Designing an antibody against a Pseudomonas DUF3077 protein

A surface that mixes acidic, polar and hydrophobic side chains poses a chemical problem: a binder must cover the oily patches without stranding polar groups away from water. This largely helical site on a DUF3077 domain-containing protein from Pseudomonas is such a surface.

The target sequence is: MIKPSPNPPAPESEENTGTPHRPCPIFTIRPDVDSETLLVHAYETLASANVMATELSSILTGPTCNLTLGIQQMIVLAQLSVNRVLDQLDSPQ

The starting antibody Fv is: VH: QITLKESGPTLVKPTQTLTLTCTFSGFSLGKGVRSISWIRQPPGKALEWLASILLKDLKQYNPSLKSRLTVTKDTSKNQVVLTMTNMDPVDTATYYCARLKSSYYAYWGQGTLVTVSS VL: DIQMTQSPSSLSTSVGDRVTITCRASQDLFNYLAWYQQKPGKAPKLLIYDADSLASGVASRFSGSGSGTDFTFTISSLQPEDVATYFCQQMVYGKPTFGQGTKLEIK

Backbone model:
């Protein structure tokens, strides 16, 4: 669904169209739909990576295992951060 | 008011397939949803995670039971369904569905005891 | 897989006593450890999340502490209704694992 385009710029820039100066549309995400949907996908990607790291570390030893566990820690932090934001959006309590 | 409730047979014969349904309310899968997990507890024993479902296409299974487990969801009915094949008396347990929040299960169903016997 | 070693396996003590239960993990959980209470025939009830945060509606006599691999659960003054099994849980490394539990009884 495409939103109507804001008014085009005018020489005076006095058009009170409510269109803010936005440098990039992809930098702005609709907070009520696109943001939550993107975060859910990010959470699921991170959850999947977390499981893969666990499986890989169970068959590795030595320095390679330690590297995999370090990578997993970064995935865990990101996953939990995304999940906490999702909790705040869903149920403020 | 988030609620979950397990339903299905309470008695199953060995080799049969168990199908359990978790019906939930107060939230929707696929929008802000984390995961719903199936977790079982044999009498007097520790909890054992069986499976989780996050989005319709992403499913996670306990590796030791993966060949016997299938988890699906029906978002229009607010249901998650667990199927476990080739039941054995050692599978006798209380089966729970639970919703993951962050890294912990804040919401649990009441559980359903499934007995596997001839 | 993450090993969760909980001790003691059972504990019998008097009303009003301080109860302490420990949970040790084989890998760093940071502070992402939860404690549950389970009474016979009932679903687990979340008491503590993120190692030391009290869940909504839970009595203040329950508390948790610790980080990394060593965690402690405390009941400051045991009440008769606290007779239950208590266990720890993690979901940091892709697969939830649960402690074997501590059965708490009153003498």
């Amino acid at each position: 669904m495409i939103k109507p385009s804001p008014n085009p710029p005018a020489p005076e820039s006095e058009e009170n169209t409510g269109t803010p100066h936005r440098p990039c549309p992809i930098f702005t995400i609709r907070p009520d739909v696109d943001s939550e949907t993107l975060l859910v996908h990010a959470y699921e990607t991170l959850a999947s990576a977390n499981v893969m790291a666990t499986e890989l570390s169970s068959i590795l030893t030595g320095p390679t295992c330690n590297l995999t566990l370090g990578i997993q820690q970064m995935i865990v932090l990101a996953q939990l951060s995304v999940n906490r934001v999702l909790d705040q959006l869903d149920s403020p309590q | 008011q988030i609620t979950l409730k397990e339903s299905g047979p309470t008695l199953v014969k060995p080799t049969q397939t168990l199908t359990l349904t978790c019906t939930f309310s107060g939230f929707s899968l696929g929008k802000g949803v984390r995961s719903i997990s199936w977790i079982r507890q044999p009498p007097g024993k520790a909890l054992e995670w069986l499976a989780s479902i996050l989005l319709k296409d992403l499913k996670q299974y306990n590796p030791s039971l993966k060949s016997r487990l299938t988890v699906t969801k029906d978002t229009s009915k607010n249901q998650v369904v667990l199927t476990m094949t080739n039941m054995d008396p050692v599978d006798t347990a209380t089966y729970y569905c639970a919703r993951l929040k962050s890294s912990y299960y804040a919401y649990w169903g009441q559980g359903t005891l499934v007995t596997v016997s001839s | 897989d993450i090993q969760m070693t909980q001790s003691p396996s059972s504990l019998s003590t008097s009303v009003g006593d301080r109860v302490t239960i420990t949970c040790r993990a084989s890998q760093d959980l940071f502070n992402y450890l939860a404690w549950y209470q389970q009474k016979p025939g009932k679903a687990p009830k979340l008491l503590i999340y993120d190692a030391d945060s009290l869940a909504s509606g839970v009595a203040s006599r329950f508390s948790g502490s610790g980080s990394g691999t060593d965690f402690t659960f405390t009941i400051s003054s045991l009440q008769p209704e606290d007779v239950a099994t208590y266990f720890c849980q993690q979901m940091v490394y892709g697969k939830p694992t649960f402690g074997q539990g501590t059965k708490l009884e009153i003498k």

Numbering is sequential along each chain. Antibody residues are marked heavy-chain or light-chain, and unmarked residues belong to the target. All structures here are predicted, and every judgment of binding is computed from their interfaces rather than measured.

What happens with heavy-chain L55→F / light-chain G94→H, in CDR-H2 and CDR-L3? The design ranks lower than the start. The leucine lies against V40 and E44 and hydrogen-bonds to E44 through its backbone, while the glycine only grazes N50 and T54. Either new ring might crowd its site, but the variant has no reliable binding pose to inspect.

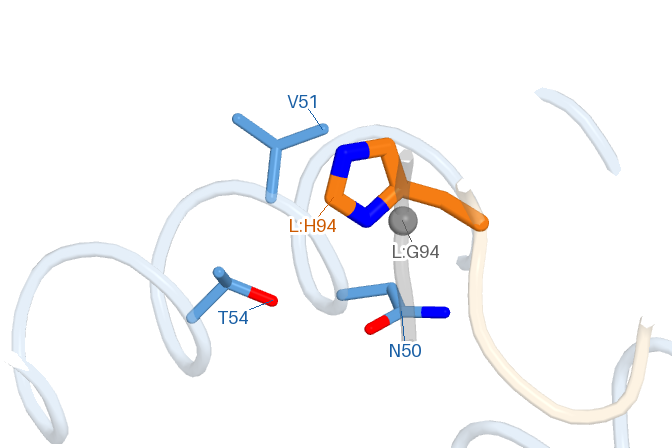
Light-chain G94→H is shown near N50, V51 and T54, with the old residue gray, the new one orange and target residues blue. Dashes in these pictures mark polar contacts in a single prediction; only those that persist from model to model count as bonds in the text.

How does heavy-chain L55→E / light-chain V92→N, in the same loops, compare? It is expected to be a weaker binder than the start. The valine rests on V76, so both mutations make a hydrophobic contact residue polar. Glutamate could also repel E44, although the new complex is too uncertain to confirm this.

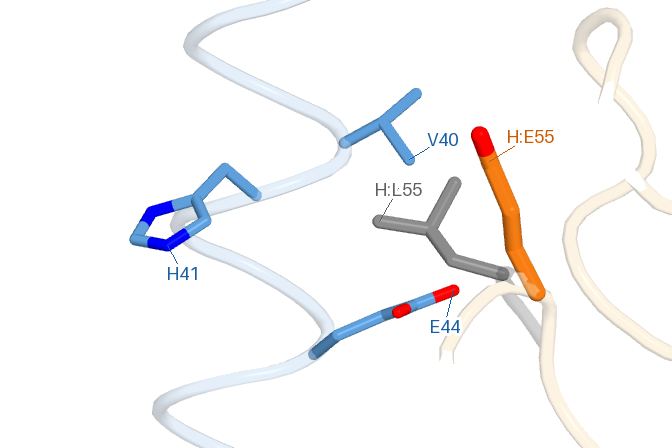
Heavy-chain L55→E is shown beside the target's V40, H41 and E44.

What if the pair is heavy-chain L55→E / light-chain Y93→S? This also ranks lower than the start. The CDR-L3 tyrosine lightly brushes N50, T54, Q72, Q73 and V76, a span that serine is unlikely to cover. The recurring glutamate is another suspect, but neither mutation is isolated, and no dependable pose emerges.

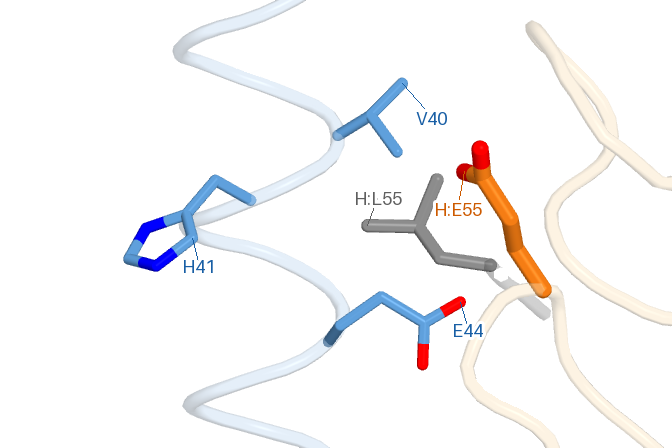
The target's V40, H41 and E44 are drawn around heavy-chain L55→E.

Where does heavy-chain L58→H / light-chain Y93→S stand? It ranks lower, leaving the start as the best design so far. This CDR-H2 leucine only skims E44 and S48. Even slight contacts from it or the tyrosine may help seat the antibody, but the variant's placement is too doubtful to explain the result.

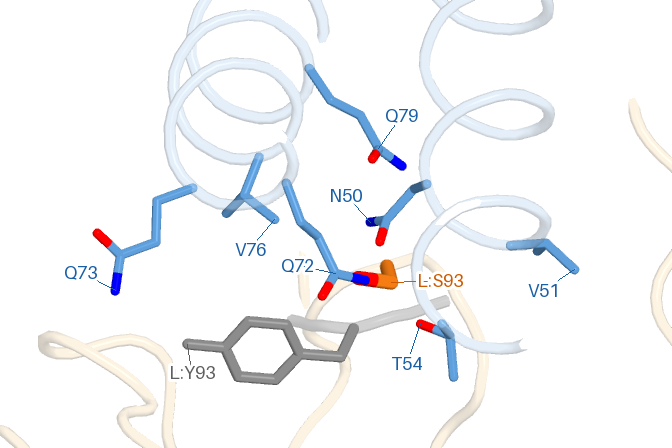
Light-chain Y93→S is laid onto the earlier design's pose, near N50, T54, Q72, Q73 and V76.

What follows from heavy-chain L54→Y / heavy-chain L100→Q, in CDR-H2 and CDR-H3? This design is expected to be a far stronger binder, and both mutations are carried forward. Tyrosine keeps the leucine's packing against Y43 and E44, while glutamine turns a marginal contact with Y43 into a hydrogen bond. An amide plausibly suits that target tyrosine because, unlike leucine, it can partner a hydroxyl.

Nearby, heavy-chain R34 gains a hydrogen bond to the backbone of N83, and the side chain of heavy-chain S102 bonds to N83 and D87. Packing is lost between heavy-chain K101 and D87, and between light-chain F30 and Q73. The richer polar network may explain the gain, whose credit belongs to the pair.

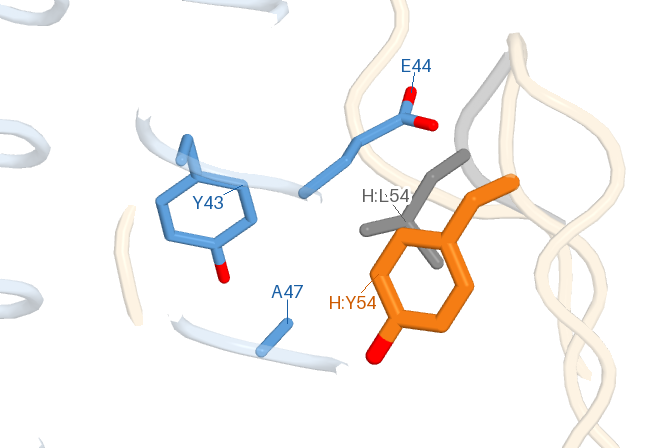
Heavy-chain L54→Y is shown with the target's Y43, E44 and A47.

What does light-chain Y32→P do in CDR-L1? The design ranks lower than the best design so far. Proline, like tyrosine, touches L80, and the light chain gains packing on Q73 and V76. However, heavy-chain R34 loses its salt bridge to D90 and heavy-chain S102 its side-chain bond to N83. Proline's constrained backbone may shift how the whole antibody sits.

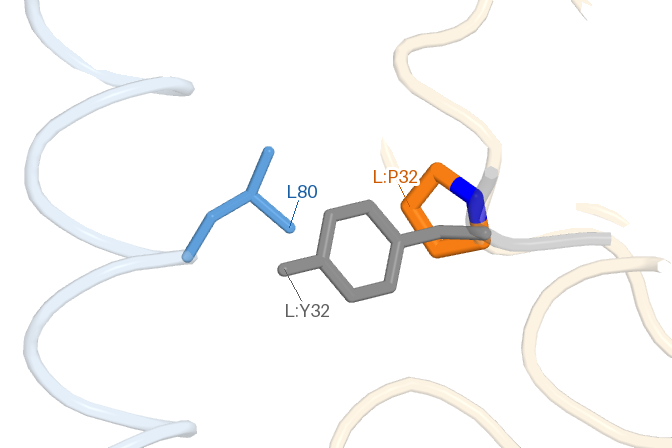
Light-chain Y32→P appears next to the target's L80.

How does heavy-chain G32→Y, in CDR-H1, fare? It ranks about the same and is not kept. Glycine scarcely reaches E36, and tyrosine finds no lasting partner, so its bulk seems unused. Elsewhere, heavy-chain K56 gains contact with V40 while heavy-chain S102 loses a hydrogen bond to N83.

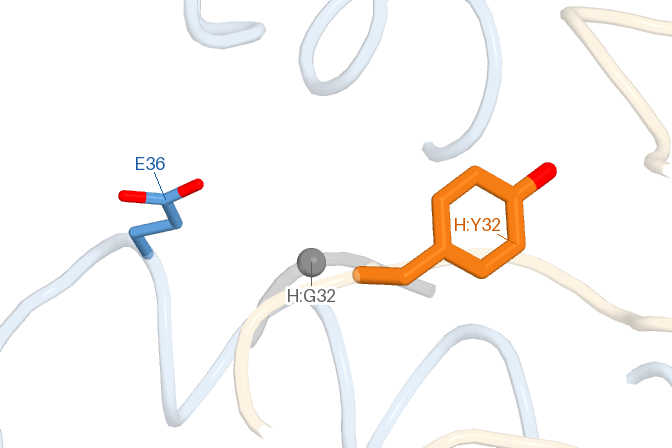
Heavy-chain G32→Y is drawn with the target's E36.

What about heavy-chain K56→N / heavy-chain S102→N, in CDR-H2 and CDR-H3? A weaker binder is expected. Lysine lies along H41 and E44 with a backbone hydrogen bond to E44, whereas the shorter asparagine hardly meets that patch. The other asparagine bonds to N83 but lacks serine's bond to D87. Either loss could outweigh the new hydrogen bonds that form elsewhere with E36 and Q73.

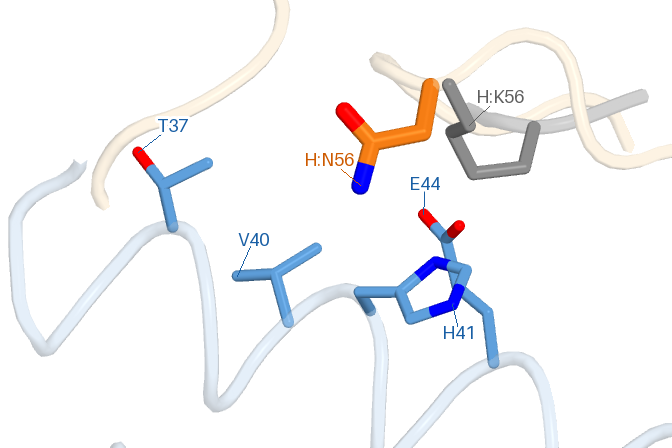
Heavy-chain K56→N is shown among T37, V40, H41 and E44.

And what of heavy-chain K56→L alone? It ranks higher and becomes the best design so far. Leucine preserves the contacts with H41 and E44, including the backbone bond, and adds V40. Heavy-chain L55 also settles against V40, and light-chain Y93 bonds to Q73. Despite the nearby glutamate, this position appears to value hydrophobic packing over positive charge.

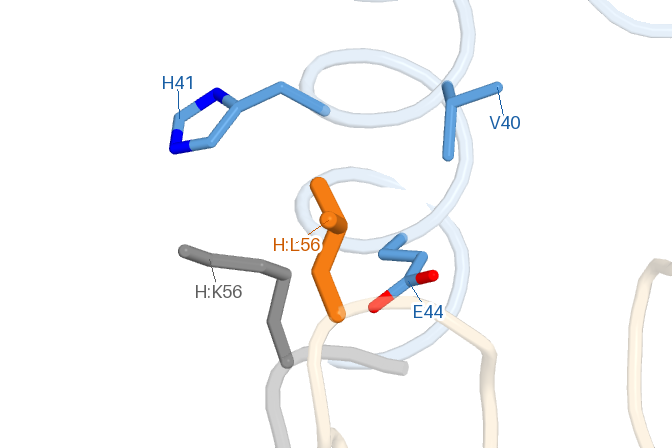
Heavy-chain K56→L is shown against V40, H41 and E44.

How does CDR-L3 respond to light-chain Y93→F / light-chain G94→Y? The design ranks lower. Phenylalanine stays on V76 but gives up tyrosine's packing on Q72 and hydrogen bond to Q73. The new tyrosine reaches V51 and T54, while glycine's backbone bond to N50 disappears. Heavy-chain contacts with T37, V40 and S48 go too, suggesting that the added packing is a poor trade.

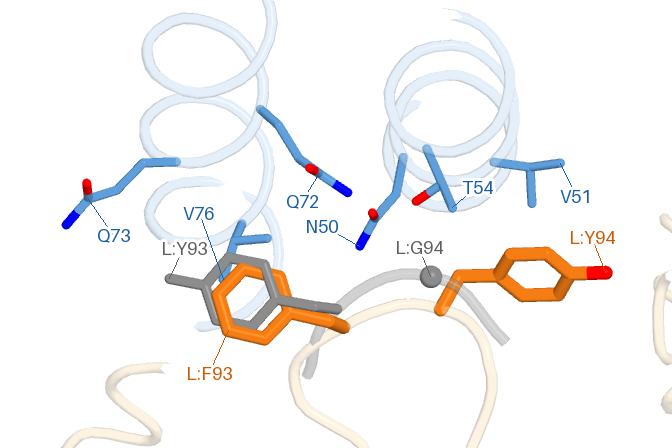
Light-chain Y93→F / light-chain G94→Y is drawn with N50, V51, T54, Q72, Q73 and V76.

What is the effect of heavy-chain R34→L / light-chain V92→F, in CDR-H1 and CDR-L3? This is expected to be a far weaker binder. The arginine forms salt bridges with D87 and D90, hydrogen-bonds to N83, and lies against Y43 and L86. Leucine can supply none of that polar chemistry. Yet phenylalanine might also disturb the valine's backbone bond to N50, and the variant gives no trustworthy pose, so the blame cannot be divided.

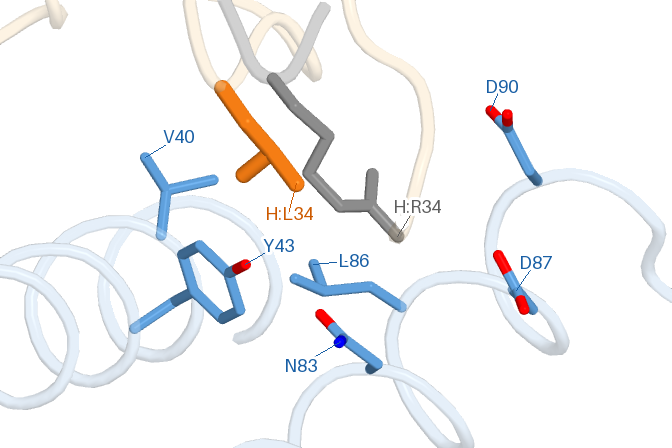
Heavy-chain R34→L is shown with Y43, N83, L86, D87 and D90.

Where does heavy-chain L58→Q place? It ranks roughly level with the best design so far, and leucine stays. Glutamine retains the packing on E44 and replaces packing on S48 with a hydrogen bond. Elsewhere, a contact with A47 appears as others with V40 and Q73 fade. This spot seems able to accept either side chain.

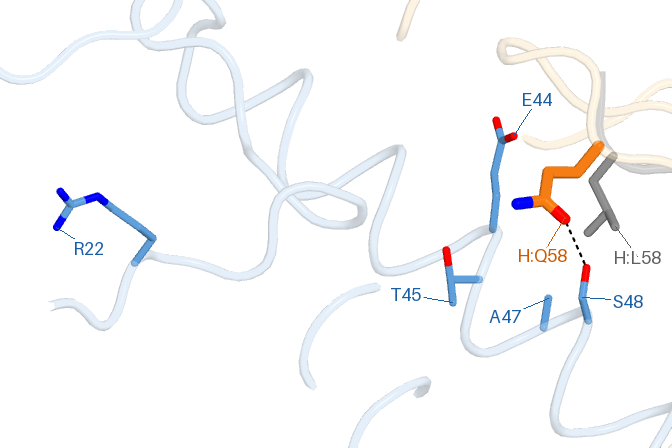
Heavy-chain L58→Q appears near R22, E44, T45, A47 and S48.

What comes of heavy-chain Q100→R / heavy-chain S103→D, both in CDR-H3? The pair ranks lower. Arginine still hydrogen-bonds to Y43, but aspartate loses serine's bond to N83 and only brushes L80 and N83. A carboxylate may be unwelcome on this already acidic face, though the larger arginine could share responsibility.

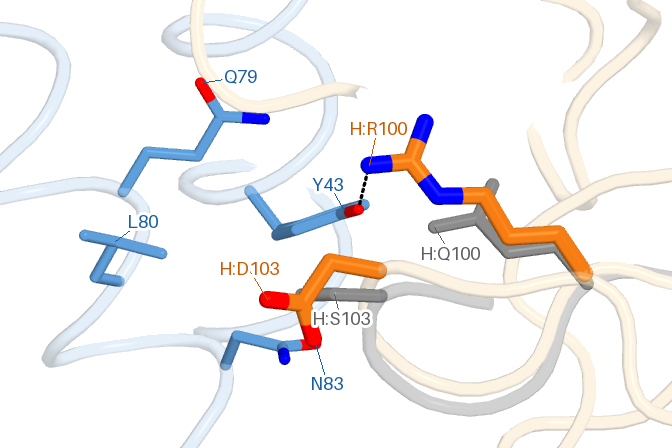
Heavy-chain Q100→R / heavy-chain S103→D is shown with Y43, Q79, L80 and N83.

What does light-chain F30→D / light-chain G94→I bring, in CDR-L1 and CDR-L3? The design ranks far lower. Phenylalanine covers L77 and L80, an oily patch that is likely to suit a charged aspartate poorly. Branched isoleucine may also distort the loop where glycine's backbone bonds to N50. Both ideas remain tentative, since the variant cannot be placed reliably on the target.

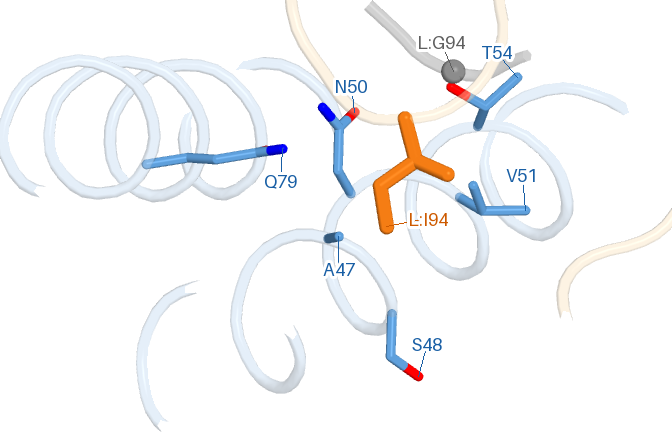
Light-chain G94→I is laid onto the earlier design's pose, near A47, N50, V51 and T54.

How does heavy-chain L58→W / heavy-chain Q100→Y turn out? It is expected to be a weaker binder. Tryptophan covers A47, S48 and V51 in place of leucine's E44 and S48, while tyrosine loses glutamine's hydrogen bond to Y43. Heavy-chain S102 and heavy-chain S103 both lose bonds to N83. A new salt bridge from heavy-chain K101 to D90 apparently does not compensate.

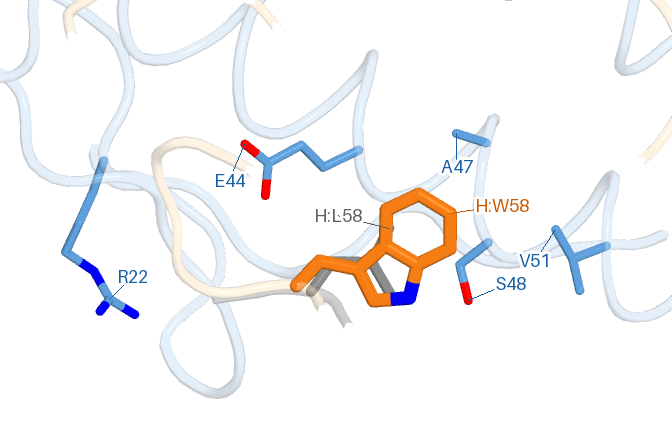
Heavy-chain L58→W is shown with R22, E44, A47, S48 and V51.

What happens with light-chain G94→Q by itself? It ranks lower than the best design so far. Glutamine lies against V51 and T54, but the backbone bond to N50 is lost, along with contacts elsewhere to V40, Q73 and N83. Glycine probably allows a loop shape that larger residues struggle to adopt.

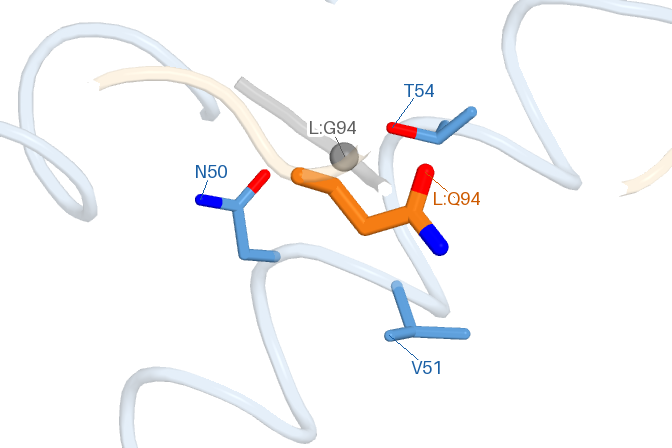
Light-chain G94→Q is drawn beside N50, V51 and T54.

How does heavy-chain Q60→N / light-chain K95→P, in CDR-H2 and CDR-L3, compare? A stronger binder is expected, and both mutations are carried forward. Asparagine keeps glutamine's hydrogen bond to the backbone of A47 and adds packing on V51. Proline rests on V51 and T54, where lysine has no stable contact. In the framework, heavy-chain P63 meets V51 and heavy-chain K66 forms a salt bridge with E55, although light-chain Y93 loses its bond to Q73. The pair may help by covering V51 while leaving the backbone bonds to N50 intact.

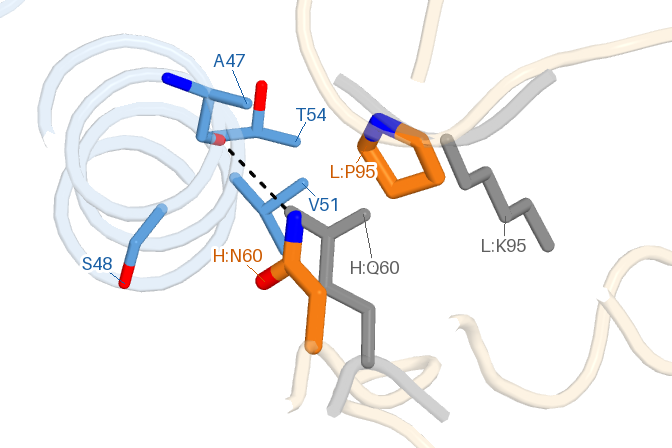
Heavy-chain Q60→N / light-chain K95→P is shown with A47, S48, V51 and T54.

Where does heavy-chain G30→S / light-chain Y93→F, in CDR-H1 and CDR-L3, stand? It ranks lower than the best design so far. Neither glycine nor serine holds a contact with the target, and phenylalanine lies against Q72 and V76 just as tyrosine does. The contacts do not explain this result.

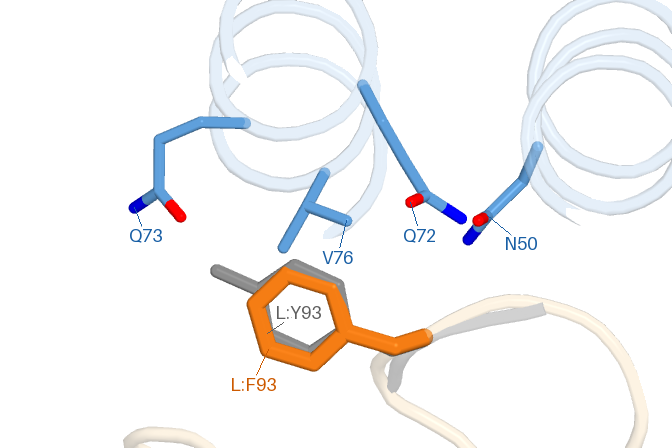
Light-chain Y93→F appears with N50, Q72, Q73 and V76.

The best design overall carries heavy-chain L54→Y / heavy-chain K56→L / heavy-chain Q60→N / heavy-chain L100→Q / light-chain K95→P. It is expected to be a far stronger binder than the start, and its interface is predicted with confidence.

Its sequence is: VH: QITLKESGPTLVKPTQTLTLTCTFSGFSLGKGVRSISWIRQPPGKALEWLASIYLLDLKNYNPSLKSRLTVTKDTSKNQVVLTMTNMDPVDTATYYCARQKSSYYAYWGQGTLVTVSS VL: DIQMTQSPSSLSTSVGDRVTITCRASQDLFNYLAWYQQKPGKAPKLLIYDADSLASGVASRFSGSGSGTDFTFTISSLQPEDVATYFCQQMVYGPPTFGQGTKLEIK

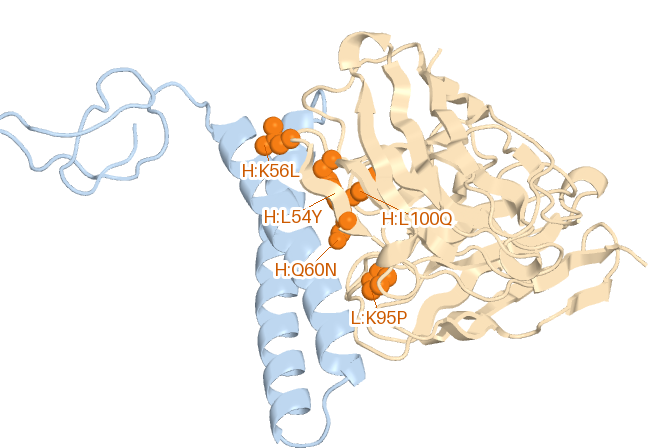
The whole final complex shows the target in pale blue and the antibody in pale orange, with side chains that differ from the start as orange spheres.

The predictions favor a polar network around the target's Y43, N83, D87 and D90. Heavy-chain R34 supplies the positive charge for both aspartates, heavy-chain Q100 offers an amide to Y43, and heavy-chain S102 and heavy-chain S103 provide small hydrogen-bonding side chains for N83.

Around that network, they favor hydrophobic cover: aromatic heavy-chain Y54 over Y43 and A47, leucines at heavy-chain positions 55 and 56 on V40, and rings at light-chain positions 30, 32 and 93 along V76, L77 and L80. V51 appears best covered by the compact pair of heavy-chain N60 and light-chain P95, with light-chain G94 left free to bond to N50 through its backbone.

The predictions disfavor a larger residue at light-chain position 94 and proline at light-chain position 32. With less certainty, because the mutations come in pairs, they also disfavor removing heavy-chain R34, replacing light-chain Y93, or adding carboxylates beside the target's acidic and oily patches.